User: The target is a bacterial MIP18 family-like domain-containing protein.

Target sequence: MKMNKQEIAQFELNTLELLKNVMDPEIEINIVDLGLIYELYYDGDKKINVVMTFSTPSCPLGDTIKTNIQETIKQKYPNFTIDIDVVFHPQWNTAMVSEEGKRILGL

Starting nanobody, numbered sequentially along its chain: EVQLVESGGGLVQPGGSLRLSCAASGFIIILRPMYWVRQAPGKGLEWVSEIINSGGSTKYADSVEGRFTISRDNAKNTLYLQMNSLRPEDTAVYYCAKSNYGYDPDDDDFYSRGQGTLVTVSS

The predicted pose of the binder on its target:
Amino acid sequence: MKMNKQEIAQFELNTLELLKNVMDPEIEINIVDLGLIYELYYDGDKKINVVMTFSTPSCPLGDTIKTNIQETIKQKYPNFTIDIDVVFHPQWNTAMVSEEGKRILGL
Amino acid sequence: EVQLVESGGGLVQPGGSLRLSCAASGFIIILRPMYWVRQAPGKGLEWVSEIINSGGSTKYADSVEGRFTISRDNAKNTLYLQMNSLRPEDTAVYYCAKSNYGYDPDDDDFYSRGQGTLVTVSS
């Protein structure tokens, strides 16, 4: 399937919305509203790259979050390759939480 | 069609202020970090500032820190640069930019940028 840049951008936005189904294991807020997703790229074929962080560098449930991202995307797009790059710069902080996330958290 | 359109440049005296805007179309800025870069006459591109997708982290070149402020309005798909205490060495064409996938920050193709807006700081 041939996709133009507008279709690629829409797919990337749809994928970001899909990741709202991935929850932080310790609180009832999704990783997108928590501000953990820094970048998302789609190659126009079957590859997605996600650049993300955790609230702490030694998050003990980091592998669980990455697995849930993989499973959530692959449930809709089963033959895709999803590369997840975990970064710690910039360091996550509460200013990264979305307005909806702030509402949920009482901030 | 990805487009970045810079505006707000002009002629200003040393010590003055300008506010640059960048309207993005054909992509959604909340999906990635955004940048201001500049090119002085006869020079290469110089990174000026960056802001992550949420706006919760910003960085500045040493030469502009304390004087320039980057911001974004994700609802308007727009990036801003507030420039205060301008100096003659700030004279340059200023570009709004997004990074390209497959990062090499030393590569000129690292950024996709608009046509730029000229800032001239002169008595």

Expert: Every structure here, and every rise, fall or lack of change in binding, is computed rather than measured.

User: What does G26Q/I52Y do to the nanobody?

Expert: Computed binding goes down. The substitutions enlarge Gly26 in CDR1 and put an aromatic ring in place of Ile52 in CDR2. Neither design is placed reliably on the target, so contacts cannot explain the drop.

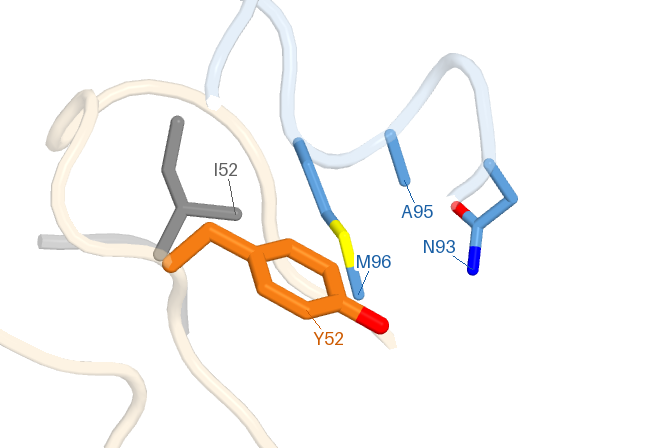
I52Y near target Asn93, Ala95 and Met96, with the old binder laid onto the new pose (old side chain gray, new orange, target blue). Each close-up shows one of several predicted models, with close polar atoms joined by dashes; the text counts only contacts that most of the models share.

User: And I52W alone?

Expert: Computed binding falls here too. With tryptophan, the binding mode remains too uncertain to interpret, and the starting sequence stays the baseline.

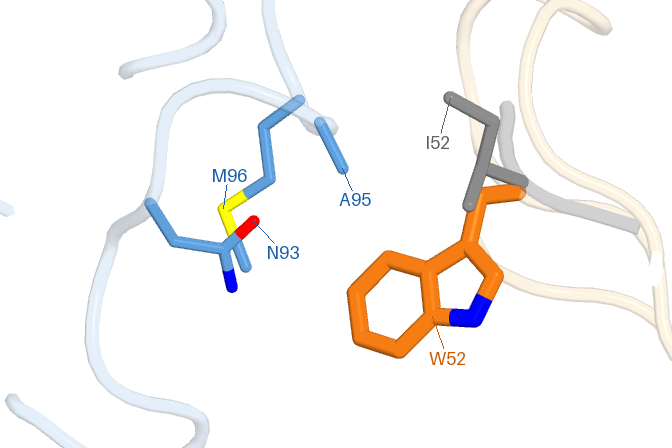
I52W near target Asn93, Ala95 and Met96, with the old binder overlaid on the new pose.

User: What about D104S?

Expert: Computed binding goes up, and this mutant becomes the baseline. The nanobody now has a credible position on the target, yet its Ser104, in CDR3, makes no consistent contact. Losing a negative charge may help against an acidic target, but that is an inference.

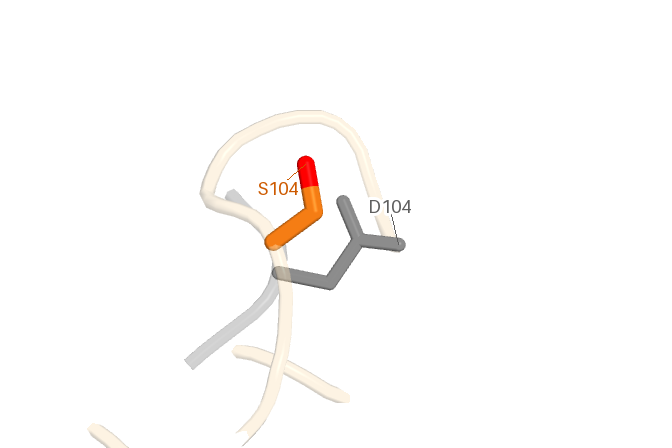
D104S, with no target residue close enough to draw.

User: How does L31K/R32M fare?

Expert: It sends computed binding sharply down. In the baseline's CDR1, Leu31 rests against target Glu12 and Leu16 and forms a backbone-to-backbone hydrogen bond with target Leu40. Binder Arg32 makes a salt bridge to target Glu12, hydrogen-bonds to the Leu40 backbone and lies against Tyr41. The mutant has no dependable placement, plausibly because it puts a charge at a hydrophobic contact while removing one that had a partner.

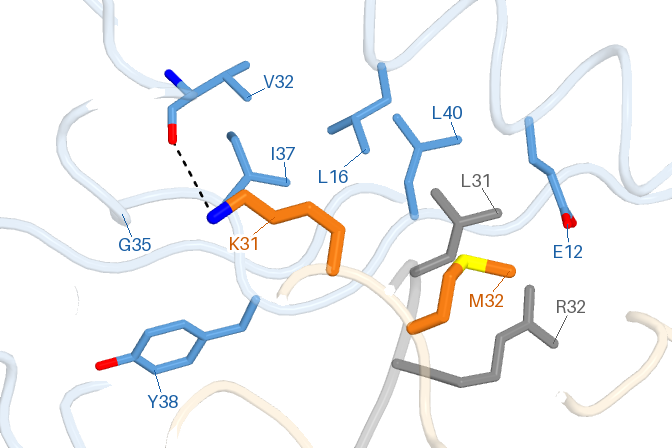
L31K/R32M among target residues including Glu12, Leu16 and Leu40.

User: What happens with G26Q/L31N/N53L/G56I?

Expert: Computed binding drops steeply, and the binding mode becomes uncertain. Binder Gly26 only grazes the target helix at Lys5, Gln6 and Ala9, but the other positions do more. In CDR2, Asn53 lies against target Tyr38 and hydrogen-bonds to the backbone of Ile37 and Tyr38, while the Gly56 backbone bonds to target Asn93. A leucine side chain at 53 cannot hydrogen-bond, isoleucine at 56 restricts the backbone, and asparagine at 31 is polar. Any of these could contribute.

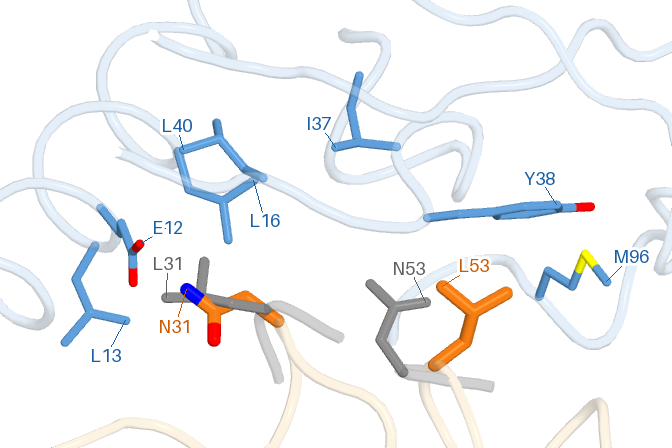
L31N and N53L with target Glu12, Leu16, Ile37 and Tyr38.

User: And I28L/R32N?

Expert: There is a large fall in computed binding, with no reliable placement. Binder Ile28 only brushes target Ala9, whereas Arg32 engages target Glu12, Leu40 and Tyr41. Short, neutral asparagine cannot replace that salt bridge, a likely cost, though I28L may share the blame.

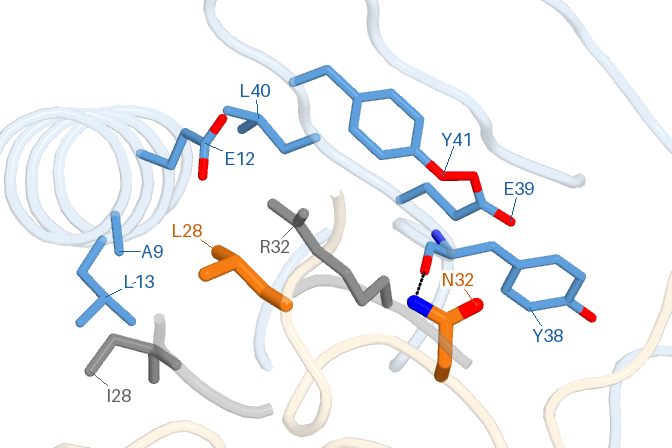
I28L/R32N beside target Ala9, Glu12, Leu40 and Tyr41.

User: What does L31M/R32F give?

Expert: Computed binding again goes far down, and the model cannot settle on a complex. Methionine keeps binder position 31 hydrophobic, and phenylalanine at 32 could in principle lie against target Tyr41. The ring offers neither arginine's charge nor its hydrogen bonds, however, which suggests that hydrophobic bulk alone is insufficient here.

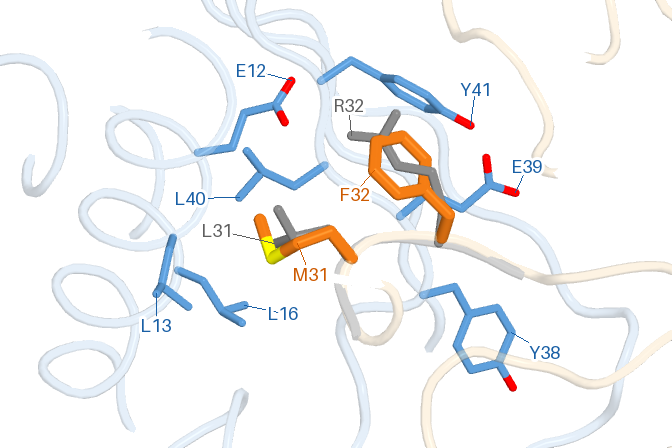
L31M/R32F laid onto the earlier pose, near target Glu12, Leu16 and Tyr41.

User: What about I30V?

Expert: It lowers computed binding. Ile30 in CDR1 makes only glancing contact with target Leu16, yet shortening it by a carbon leaves the placement uncertain. So light a contact does not readily explain the loss.

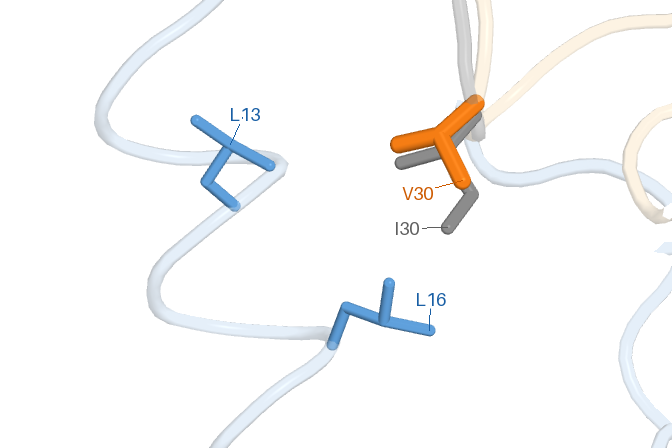
I30V beside target Leu13 and Leu16.

User: How does I28F/Y103G do?

Expert: Computed binding goes up sharply, and both substitutions join the baseline. Where binder Ile28 only skimmed target Ala9, Phe28 sits against both Ala9 and Leu13, a hydrophobic patch of helix that suits a broad ring. Position 103 in CDR3 has no lasting contact before or after, and binder Val2 loses its contact with target Lys5. The ring is the more visible explanation, but its effect is not separated from that of Y103G.

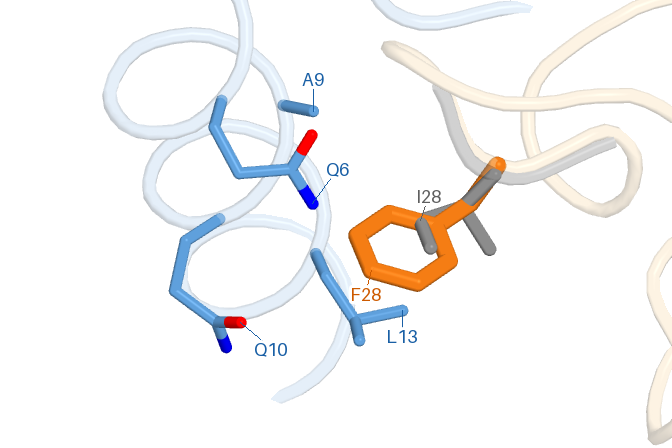
I28F with target Gln6, Ala9, Gln10 and Leu13.

User: And S57L?

Expert: Computed binding goes down a long way. In CDR2, Leu57 touches target Pro90 just as serine did, and binder Ile52 gains a contact with target Met96. However, the backbone hydrogen bond from binder Gly56 to target Asn93 disappears. The larger side chain may shift the loop, at a cost the added hydrophobic contact does not repay.

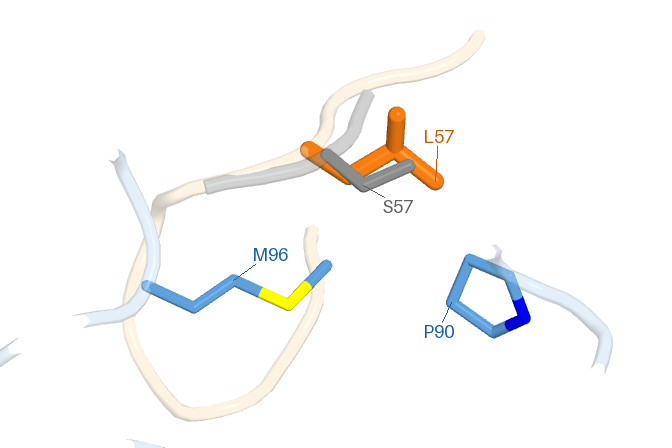
S57L near target Pro90 and Met96.

User: What comes of L31S/N53D?

Expert: A steep decline in computed binding, with no trustworthy pose. Serine lacks the hydrophobic reach of binder Leu31 toward target Leu16. Aspartate keeps the shape of binder Asn53, but its side chain cannot donate hydrogen bonds, which may matter beside the backbone of target Ile37 and Tyr38.

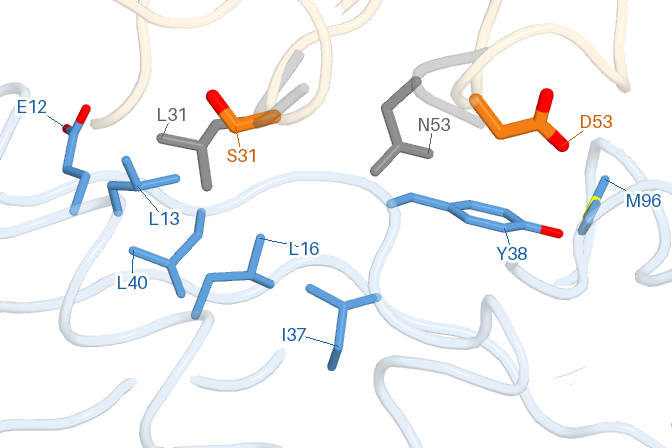
L31S/N53D overlaid on the earlier pose, with target Leu16, Ile37 and Tyr38.

User: What about Y111L?

Expert: Computed binding holds about level, so the baseline stays. Neither tyrosine nor leucine at this CDR3 position keeps in contact with the target. Binder Val2 regains its contact with target Lys5, without evident benefit.

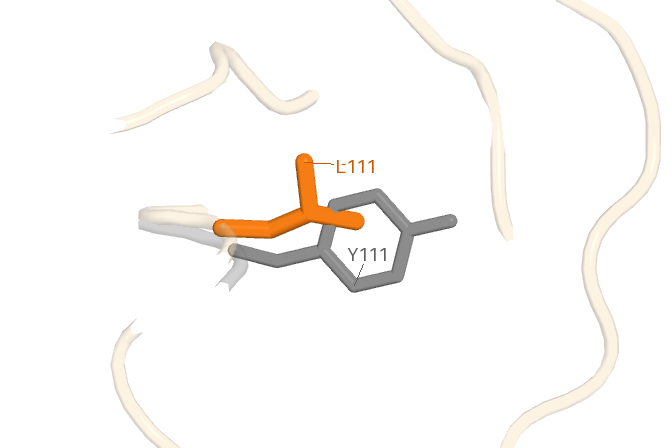
Y111L, with no target residue within drawing range.

User: And I30V/S99P/P105E/Y111L?

Expert: Computed binding rises, and all four substitutions enter the baseline. Binder Ile30, by now nestled against target Leu16, becomes a valine that only grazes target Leu13. In CDR3, Pro99 brushes target Glu39 and Tyr41 as serine did, while positions 105 and 111 still have no persistent partner. Binder Val2 again meets target Lys5.

These contacts do not explain the gain. Proline might stiffen the base of the loop, but no single substitution can be credited. On earlier baselines, I30V alone was unfavorable and Y111L alone was neutral.

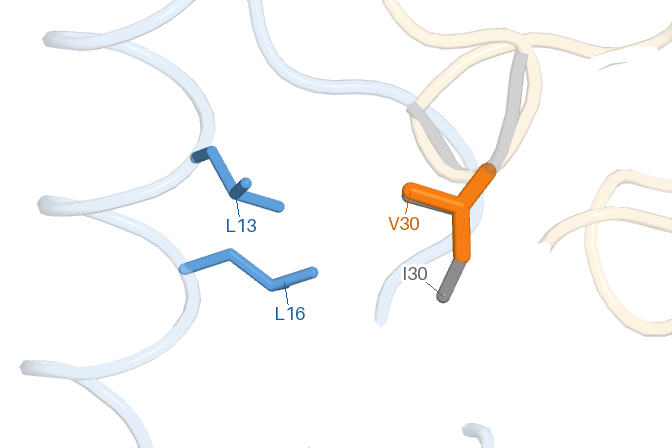
I30V with target Leu13 and Leu16.

User: How does I52E/S57T fare?

Expert: Computed binding falls heavily, and the placement becomes unreliable. Binder Ile52 lies against target Tyr38 and Pro90, and binder Ser57 also meets that proline. Glutamate brings a charge to these largely nonpolar rings, while threonine adds a branch where space may be limited. Either could be responsible.

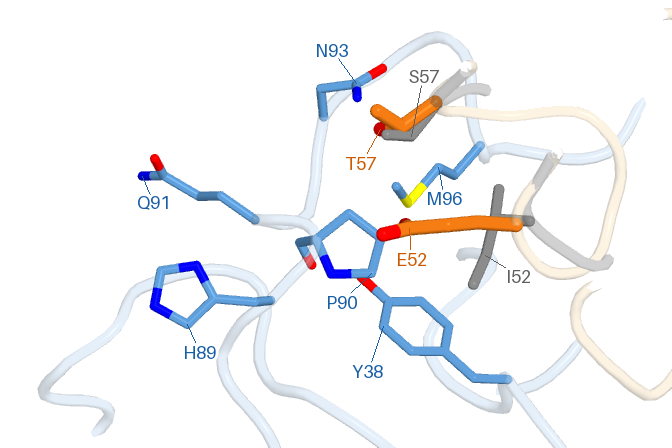
I52E/S57T laid onto the earlier pose, near target Tyr38, Pro90 and Asn93.

User: What does F28L do?

Expert: It takes computed binding far down, leaving no well-defined complex. Leucine is still hydrophobic, but presumably covers target Ala9 and Leu13 less well than the flat ring of binder Phe28. As a lone substitution, it shows that this baseline depends on the side chain at 28.

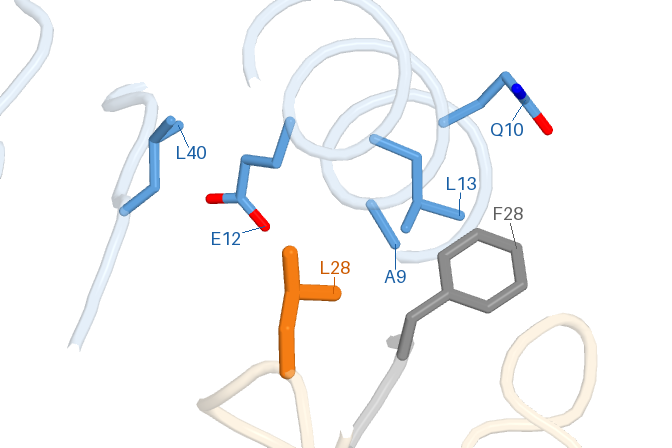
F28L beside target Ala9, Glu12 and Leu13.

User: And L31K/I52E?

Expert: Computed binding drops sharply, with no convincing pose. Binder Leu31 had rested on target Glu12 and Leu16, and binder Ile52 on target Tyr38 and Pro90. Both become charged, and the cost of stripping water from those charges is a plausible cause.

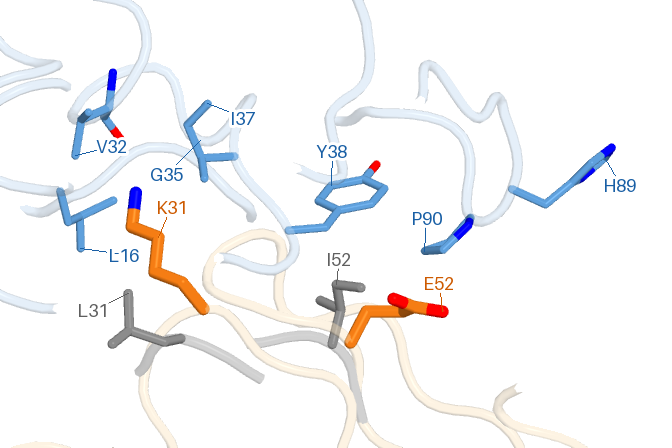
L31K/I52E overlaid on the earlier pose, with target Leu16, Tyr38 and Pro90.

User: What about L31S by itself?

Expert: Computed binding goes down by a large margin, and the nanobody loses its defined placement. Serine could in principle keep the backbone hydrogen bond to target Leu40, so the result points to the leucine side chain. Its fit against target Glu12 and Leu16 probably helps hold that backbone in position.

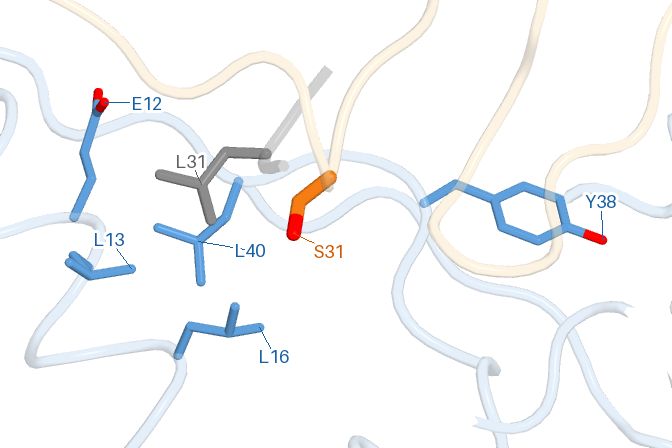
L31S laid onto the earlier pose, near target Glu12, Leu16 and Leu40.

User: Which design comes out best overall?

Expert: The one carrying I28F/I30V/S99P/Y103G/D104S/P105E/Y111L. Its computed binding is far above that of the start, and its interface is predicted with confidence.

Its sequence: EVQLVESGGGLVQPGGSLRLSCAASGFFIVLRPMYWVRQAPGKGLEWVSEIINSGGSTKYADSVEGRFTISRDNAKNTLYLQMNSLRPEDTAVYYCAKPNYGGSEDDDDFLSRGQGTLVTVSS

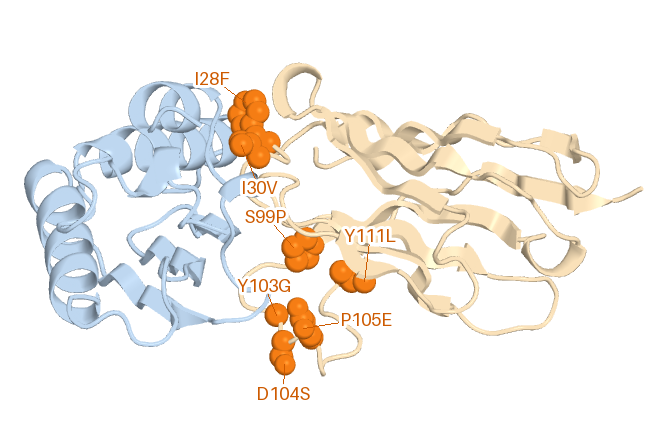
The whole final complex, with the target pale blue, the binder pale orange and side chains that differ from the start as orange spheres.

User: What does this target want from a binder?

Expert: In CDR1, the predictions favor an aromatic ring at 28 over target Ala9 and Leu13, and leucine at 31 against target Glu12 and Leu16, its backbone paired with Leu40. Single substitutions support both. They also favor arginine at 32 for target Glu12, Leu40 and Tyr41, although it only ever changes alongside other residues.

In CDR2, they favor hydrophobic Ile52 against target Tyr38 and Pro90, a hydrogen-bonding amide at 53 for the backbone of target Ile37 and Tyr38, and small residues at 56 and 57 that preserve the bond to target Asn93.

Further binder contacts are untested by substitution: framework Val2 with target Lys5, Pro33 with target Glu39, Ser54 with target Met96, and Tyr101 with target Tyr41 and Asn49, including a hydrogen bond to the latter.

The predictions argue against polar or charged residues at 31, a charge at 52, losing the positive charge at 32, replacing the ring at 28 with leucine, and adding bulk at 57. CDR3 positions with no lasting target contact appear to leave the most room for change.